The site on NrdH-redoxin from Devosia posed an awkward chemical problem. It was built mostly from loops, where exposed backbone and small hydrophobic side chains lay among charged groups. A binder had to cover the greasy patches without leaving polar atoms buried and unpaired.

Target sequence: MQTSSSPSIELYTTPTCPDCRQLKTWFDQFGIPYEEHDLAQPGVAEEAKARTGVRVAPITVVGTKVYYGTHDTQRVQLRQDWPALFGAGR

Starting minibinder: MSEEERYSLEAEAEEFYFRELIRLLRAVEEGNYSYARSRFYTILLDDPDWLKYLREMEEAGEEEFLREMREILRRAIAEVEEERRAARAAQ

Here is the predicted structure of the unmutated complex.
């Protein structure tokens, strides 16, 4: 399928989580817009689990694909799945 | 996404959660405060007050952190083990 627009990107993070901060910093390097969901807000963690089945932070959703794990693990997966967005390194 | 693919993804996420709990508990039992301190944010407990709990652990000294995290992780792991036992009994 040819994509004519960028997929939606959403992050579920906590304000003080080191992996969350590192992942956001990495996203900012690409200038790619994303919507951030604060797991510290009431009901957000429950929503994330119901939506994704994941109860470990950080959680990244690109279109309908869900990524979790450490920032390092997610970065590798995101570059592999979305090279047009994250594969600037060649 | 098919129902089978969704089920498989959810099972993988639950296995990852369980392994993270175990990894954290081992670090706490070994007294590896630095590792545990940096990684406890990865778990999302089903406790309605988990955010308040996380804030308390951010403020805790090393001894208090290791003691409290051990109790919390033991309970969370036991809950997953019970869920798995119940699922096998239903087969």
């Amino acid at each position: 399928m040819q994509t004519s627009s960028s997929p939606s990107i959403e992050l579920y993070t906590t304000p003080t989580c080191p992996d969350c901060r590192q992942l956001k910093t990495w996203f900012d390097q690409f200038g790619i817009p994303y919507e951030e969901h604060d797991l510290a807000q009431p009901g957000v963690a429950e929503e994330a689990k119901a939506r994704t089945g994941v109860r470990v932070a950080p959680i990244t959703v690109v279109g309908t694909k869900v990524y979790y794990g450490t920032h390092d693990t997610q970065r590798v997966q995101l570059r592999q799945d979305w090279p047009a967005l994250f594969g600037a390194g060649r | 996404m098919s129902e089978e693919e969704r089920y498989s993804l959810e099972a993988e996420a639950e296995e990852f959660y369980f392994r993270e709990l175990i990894r954290l508990l081992r670090a706490v039992e070994e007294g590896n405060y630095s590792y545990a301190r940096s990684r406890f944010y990865t778990i999302l407990l089903d406790d309605p007050d988990w955010l308040k709990y996380l804030r308390e652990m951010e403020e805790a000294g090393e001894e208090e952190f290791l003691r409290e995290m051990r109790e919390i992780l033991r309970r969370a792991i036991a809950e997953v083990e019970e869920e798995r036992r119940a699922a096998r009994a239903a087969q």

The binder initially laid its first helix against the target's Val54, Arg55, Val56 and Tyr68. Its second helix and the following loop hydrogen-bonded to target backbone, and its third helix reached Thr16, Leu39 and Ala40. Each step edited the best design so far, the template. All structures and changes in binding were computed, and none was confirmed by measurement.

## Step 1: positions 6, 43 and 50

What arginine 6 to glutamine, isoleucine 43 to tryptophan and tryptophan 50 to leucine did, basically, was cut predicted binding sharply. No reliable complex emerged. The binder's Arg6 and Ile43 had made little or no contact, whereas its Trp50 had covered the target's Thr14, Leu39 and Ala45. Losing that ring was a plausible but unproven cause.

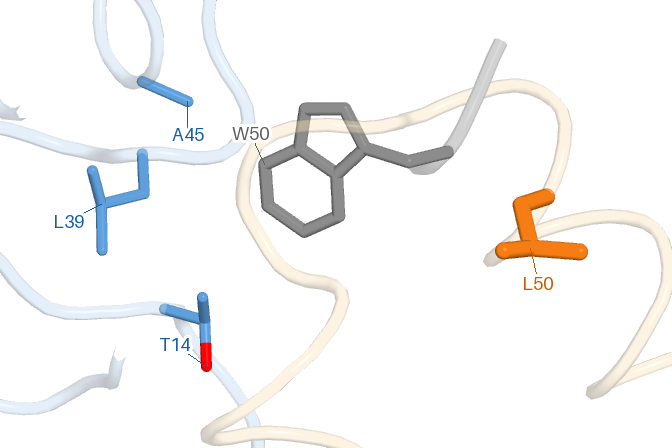
Tryptophan 50 to leucine, overlaid on the earlier pose near target Thr14, Leu39 and Ala45, with old side chain gray, new orange and target blue. In every panel, a dashed line is a polar contact in that particular model; the text counts only contacts that most of the models share.

## Step 2: positions 41, 42 and 51

Following tyrosine 41 to valine, threonine 42 to arginine and leucine 51 to alanine, the modelled complex was more stable, and this became the template. In the second helix, Val41 kept the tyrosine's contact with target Cys17, gave up Thr16 and Pro18, and gained a backbone hydrogen bond to Thr14. Binder Arg42 retained the backbone pairing with target Ala57, added a side-chain bond to that backbone, and lay against Val56 and Ala57. Binder Ala51 still met target Ala40. The gain came despite loosened salt bridges to target Arg55, and no single edit could be credited.

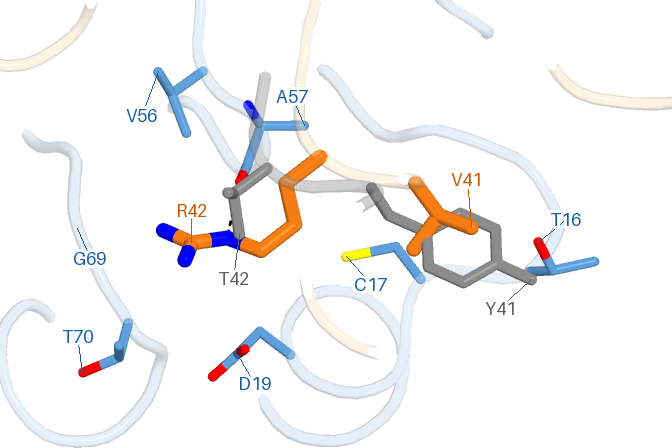
Threonine 42 to arginine and tyrosine 41 to valine, near target Thr16, Cys17, Val56 and Ala57.

## Step 3: positions 14, 16 and 83

Our model suggested that glutamate 14 to leucine, phenylalanine 16 to asparagine and glutamate 83 to isoleucine severely hindered recognition. The binder found no convincing placement. Both glutamates had only grazed the target, but binder Phe16 had covered target Val56, Tyr68 and Gly69, a patch that small, polar asparagine would probably cover poorly.

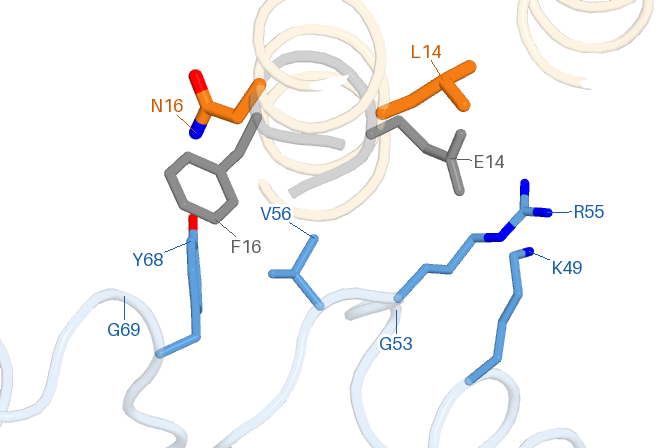
Phenylalanine 16 to asparagine and glutamate 14 to leucine, overlaid on the earlier pose near target Arg55, Val56 and Tyr68.

## Step 4: position 43

The binder bearing isoleucine 43 to tyrosine underperformed the template in prediction. This loop residue went from brushing the target's Arg55 and Val56 to resting on Val56. Binder Arg42 gained a salt bridge to target Asp19 but lost its packing against Ala57, so the ring may have disturbed its neighbour.

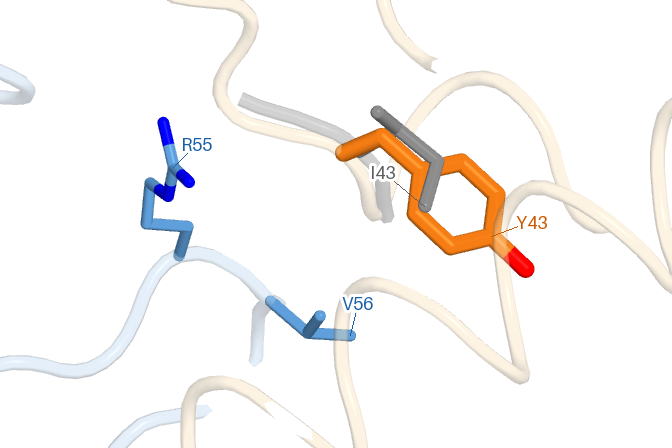
Isoleucine 43 to tyrosine, beside target Arg55 and Val56.

## Step 5: positions 14, 41 and 83

Predicted binding by the variant with glutamate 14 to lysine, valine 41 to leucine and glutamate 83 to asparagine trailed the template's badly. No dependable arrangement was found. Leucine might have fitted poorly against target Cys17, or removing two acids and adding a lysine near target Arg55 might have been unfavourable.

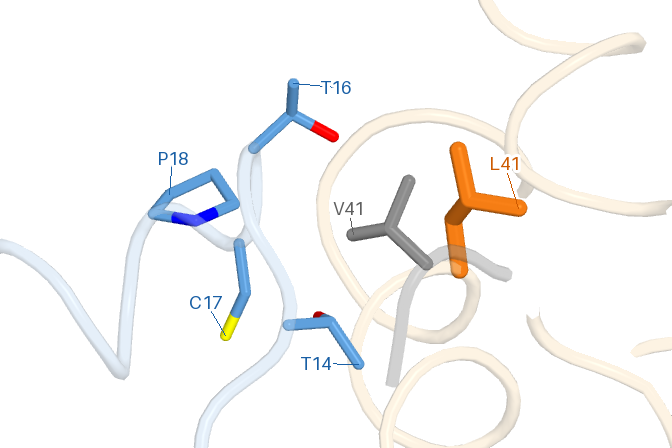
Valine 41 to leucine, overlaid on the earlier pose near target Thr14, Thr16, Cys17 and Pro18.

## Step 6: position 42

What arginine 42 to aspartate did was reduce predicted binding. The backbone pairing with target Ala57 survived, but the side-chain hydrogen bond and the contact with target Val56 went. The new carboxylate also sat near the target's Asp19, presumably repelling it.

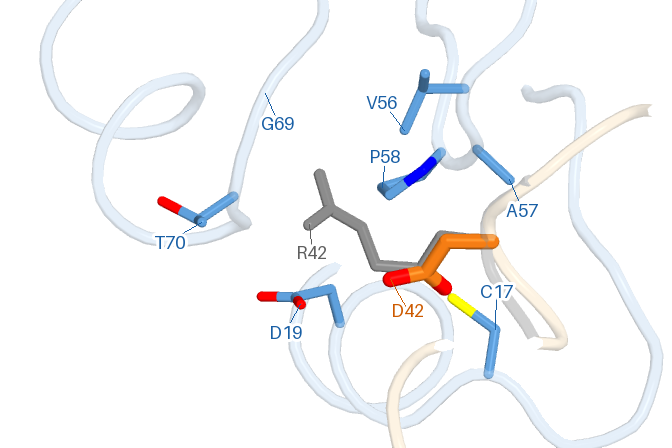
Arginine 42 to aspartate, near target Asp19, Val56 and Ala57.

## Step 7: positions 13, 50 and 58

Following alanine 13 to aspartate, tryptophan 50 to tyrosine and glutamate 58 to proline, the complex was predicted to be far less stable, with no trustworthy pose. Each edit carried a risk. Aspartate put charge against the target's Val54 and Tyr68, and tyrosine offered less surface to its Leu39, Ala40 and Ala45. Proline removed the side chain bonded to target Thr16 and could have distorted the third helix.

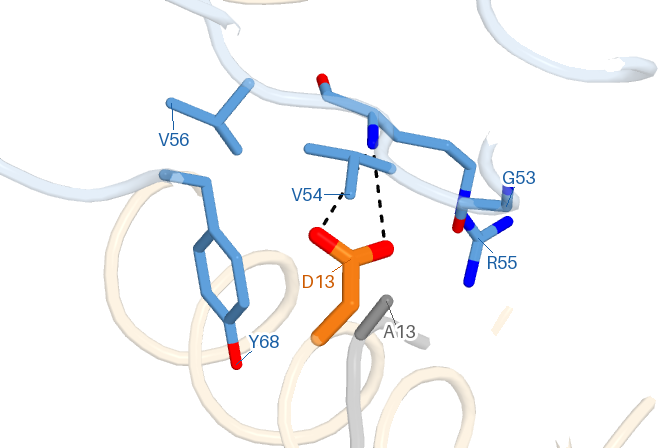
Alanine 13 to aspartate, near target Val54 and Tyr68.

## Step 8: position 42

Our model suggested that arginine 42 to leucine greatly hindered recognition. Leucine touched the target's Cys17 and Ala57 and kept the backbone pairing, but binder Val41 lost its bond to target Thr14. Like aspartate, leucine lost both the Val56 contact and the side-chain bond to Ala57, suggesting that arginine's reach and hydrogen-bonding tip mattered beyond charge alone.

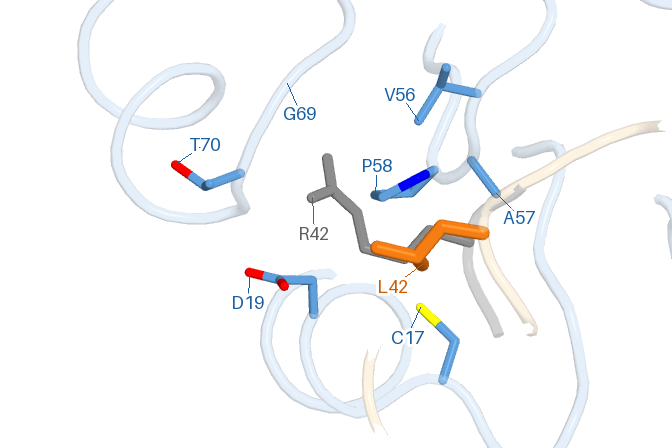
Arginine 42 to leucine, near target Cys17, Val56 and Ala57.

## Step 9: position 13

The binder bearing alanine 13 to glutamine was predicted to underperform the template. Glutamine kept alanine's contacts with the target's Val54 and Tyr68, reached Gly53 and hydrogen-bonded to the Thr52 backbone. These additions did not explain the decline, though burying a polar amide may have cost more than it returned.

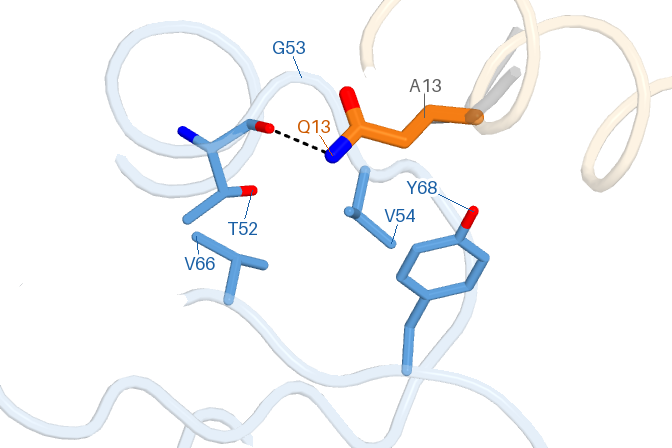
Alanine 13 to glutamine, near target Thr52, Gly53, Val54 and Tyr68.

## Step 10: positions 16, 45 and 46

Computed binding with phenylalanine 16 to valine, leucine 45 to tryptophan and aspartate 46 to glutamate fell far below the template's. In the binder's loop, Trp45 spread across target residues including Leu39, Val56 and Ile59, while Glu46 bridged to Lys49 and Arg55. However, binder Val16 held only Tyr68 of the phenylalanine's patch, and binder Leu44 lost its Leu39 contact and its backbone bond to Arg55. The new contacts apparently could not replace the old.

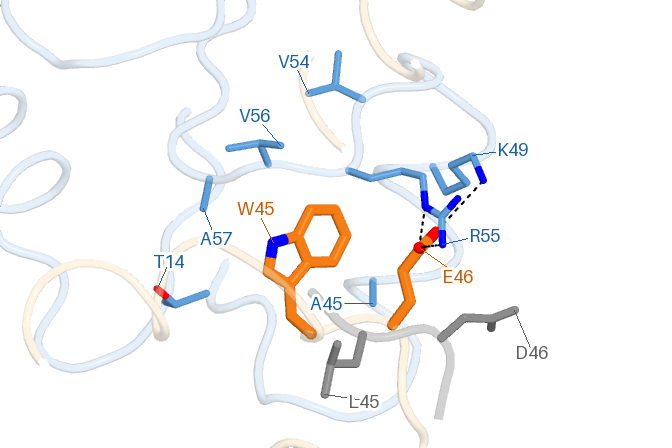
Leucine 45 to tryptophan and aspartate 46 to glutamate, with the old binder overlaid on the new pose near target Lys49, Arg55 and Val56.

## Step 11: position 16

What phenylalanine 16 to tryptophan did was weaken predicted binding greatly. The larger ring met the same target residues, Val56, Tyr68 and Gly69, and binder Glu83 regained its salt bridge to target Arg55. The contacts left the loss unexplained, although the double ring may have fitted less well.

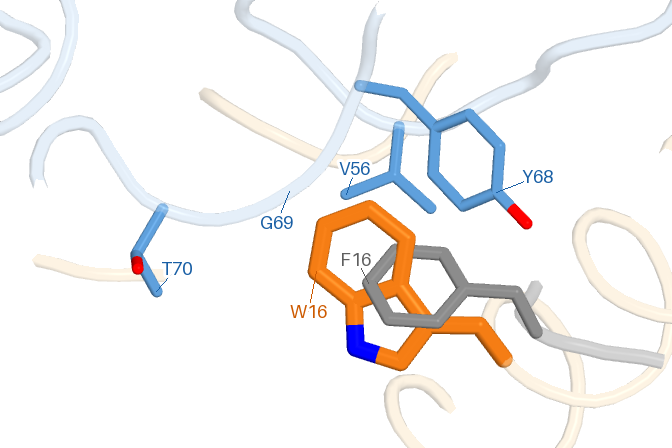
Phenylalanine 16 to tryptophan, near target Val56, Tyr68 and Gly69.

## Step 12: position 17

Following tyrosine 17 to aspartate, the modelled complex was much less stable and had no well-defined geometry. This first-helix tyrosine had lain against the target's Arg55 and Val56 and hydrogen-bonded to Arg55. Aspartate offered a complementary charge, but probably lacked the necessary reach and surface.

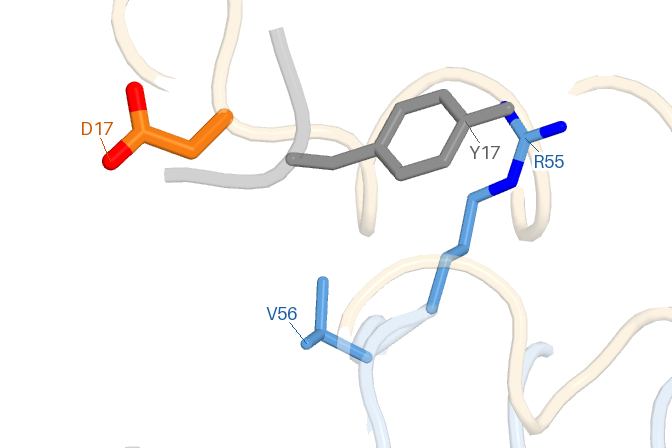
Tyrosine 17 to aspartate, overlaid on the earlier pose beside target Arg55 and Val56.

## Step 13: positions 13, 46 and 83

Our model suggested that alanine 13 to leucine, aspartate 46 to glutamate and glutamate 83 to tyrosine strongly hindered recognition. No credible docking resulted. The binder's two acids had only skimmed target Arg55, so crowding by leucine against target Val54 and Tyr68 was a reasonable, untested suspect.

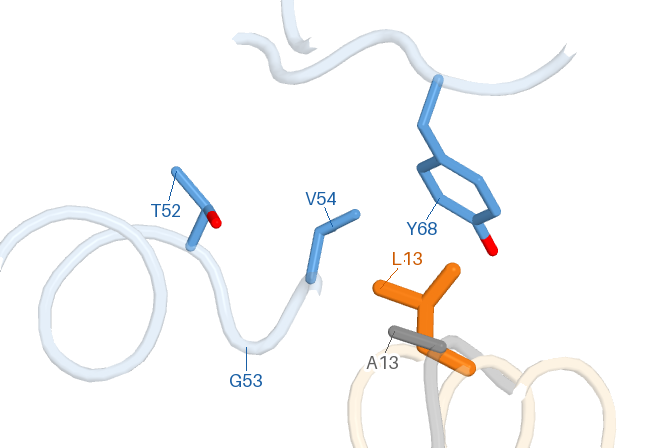
Alanine 13 to leucine, overlaid on the earlier pose near target Val54 and Tyr68.

## Step 14: position 14

The binder bearing glutamate 14 to leucine outperformed the template in prediction and replaced it. The glutamate had hovered near the target's Lys49, Gly53 and Arg55, and leucine merely brushed Arg55. Binder Glu83 recovered its salt bridge to Arg55, perhaps through losing a competing acid, though that bridge had also appeared in poorer variants. Leucine also suits a helix well. The setback in step 3 therefore more likely came from the other two edits.

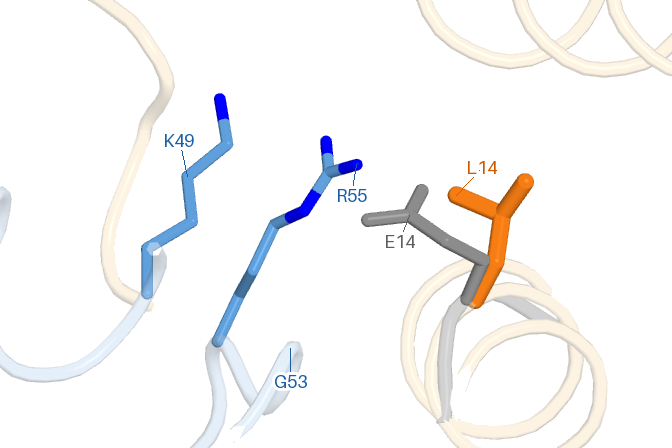
Glutamate 14 to leucine, near target Lys49, Gly53 and Arg55.

## Step 15: positions 1, 16 and 43

Predicted binding with methionine 1 to serine, phenylalanine 16 to tyrosine and isoleucine 43 to tyrosine lagged far behind the new template's. The binder's first residue stayed off the target, and both tyrosines kept their predecessors' contacts. However, binder Glu20 left target Val56, and binder Arg42 again lost its packing against Ala57, as in step 4.

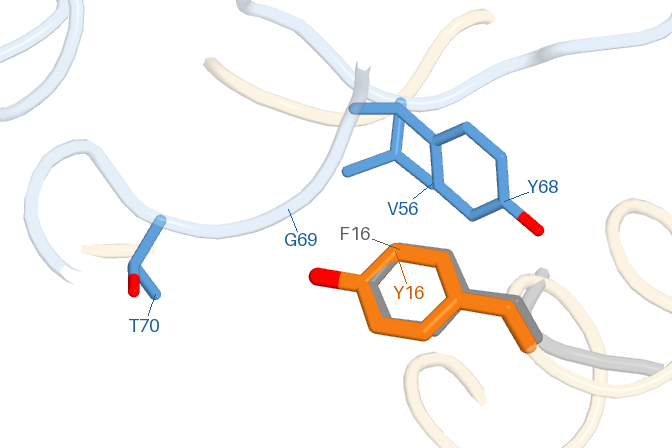
Phenylalanine 16 to tyrosine, near target Val56, Tyr68 and Gly69.

## Step 16: positions 12, 43 and 62

What glutamate 12 to proline, isoleucine 43 to tyrosine and glutamate 62 to arginine did was lower predicted binding steeply. Their own contacts changed little, but binder Val41 lost the target's Thr14 and Cys17, and binder Arg42 no longer nestled against Ala57. Proline may also have strained the first helix.

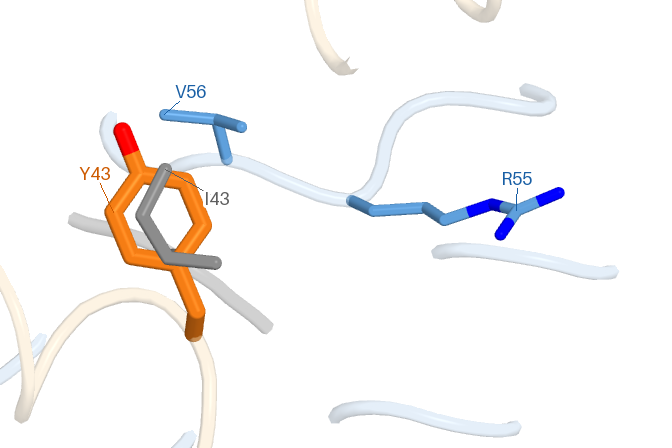
Isoleucine 43 to tyrosine, shown with target Arg55 and Val56.

## Step 17: position 43

Following isoleucine 43 to tyrosine alone, the computed complex was less stable. In this template the isoleucine already rested on target Val56, so tyrosine added no partner, and binder Glu20 lost its own contact there. Tyrosine had now cost predicted binding on two templates, perhaps through excess bulk.

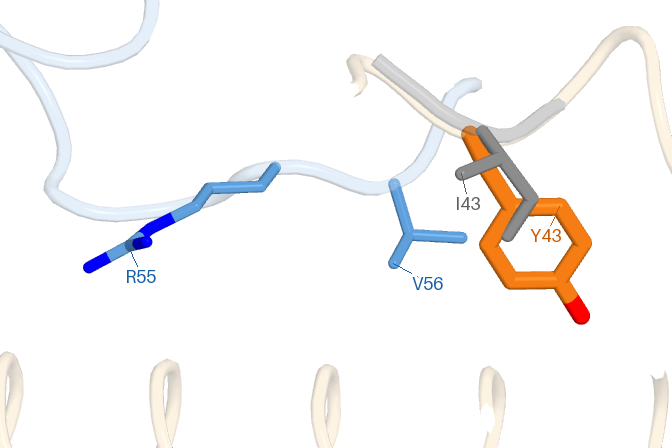
Isoleucine 43 to tyrosine, next to target Arg55 and Val56.

## Step 18: position 10

Our model suggested that glutamate 10 to arginine seriously hindered recognition, leaving the binder's position uncertain. This first-helix glutamate had no persistent target partner, so contacts offered no explanation. Reversing its charge might have affected the binder's fold or its attraction to the target's basic residues.

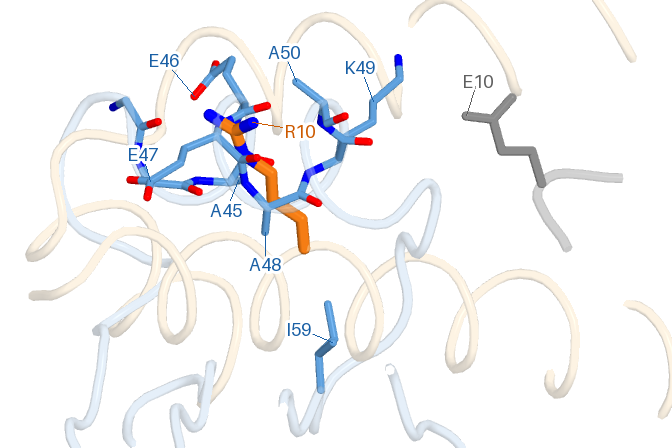
Glutamate 10 to arginine, overlaid on the earlier pose, with target residues including Ala45, Glu46 and Lys49.

## Step 19: position 16

The binder bearing phenylalanine 16 to tyrosine was predicted to perform like the template, which was retained. The ring still covered the target's Val56, Tyr68 and Gly69, and the hydroxyl seemed tolerated. That pointed to the other edits, or the combination, in step 15.

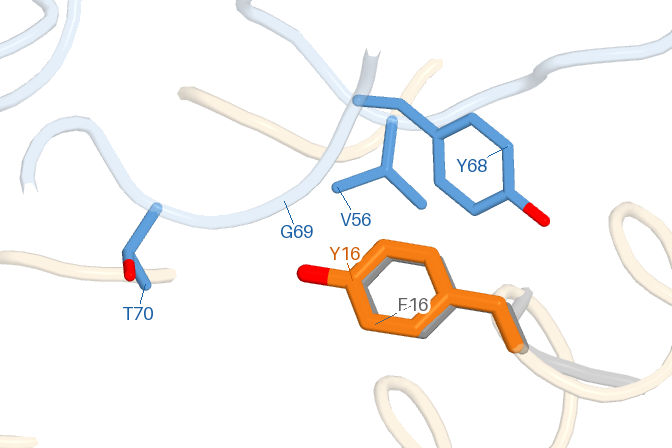
Phenylalanine 16 to tyrosine, shown with target Val56, Tyr68 and Gly69.

## What the target wanted

The best design came from step 14 and carried Leu14, Val41, Arg42 and Ala51. It had a confidently modelled interface and better predicted binding than the start.

Final sequence: MSEEERYSLEAEALEFYFRELIRLLRAVEEGNYSYARSRFVRILLDDPDWAKYLREMEEAGEEEFLREMREILRRAIAEVEEERRAARAAQ

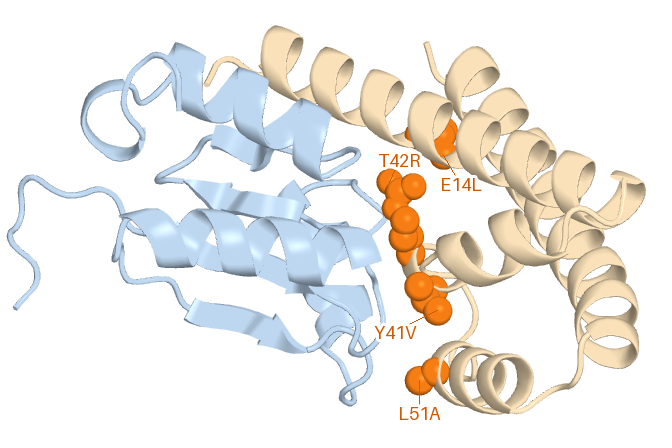
The final complex, with target pale blue, binder pale orange and side chains differing from the start as orange spheres.

The predictions favoured a binder that paired with the target's exposed backbone: Val41 to Thr14, Arg42 to Ala57 and Leu44 to Arg55. Position 42 did best with arginine's long, hydrogen-bonding side chain. On the binder's first helix, they favoured a small alanine at 13, leucine over glutamate at 14, phenylalanine or tyrosine at 16, and tyrosine over aspartate at 17. Binder Trp50 covered the target's Leu39 patch, while binder Arg39, Asp46, Glu58 and Glu83 paired with target Asp19, Lys49, Thr16 and Arg55 respectively, though none of these was tested alone.

The edits to avoid, by prediction, were arginine at binder position 10, glutamine at 13, tryptophan at 16, aspartate or leucine at 42, and tyrosine at 43. Extra contacts were a poor guide, and preserving the backbone bonds and the close fit around target Val56 appeared to matter more.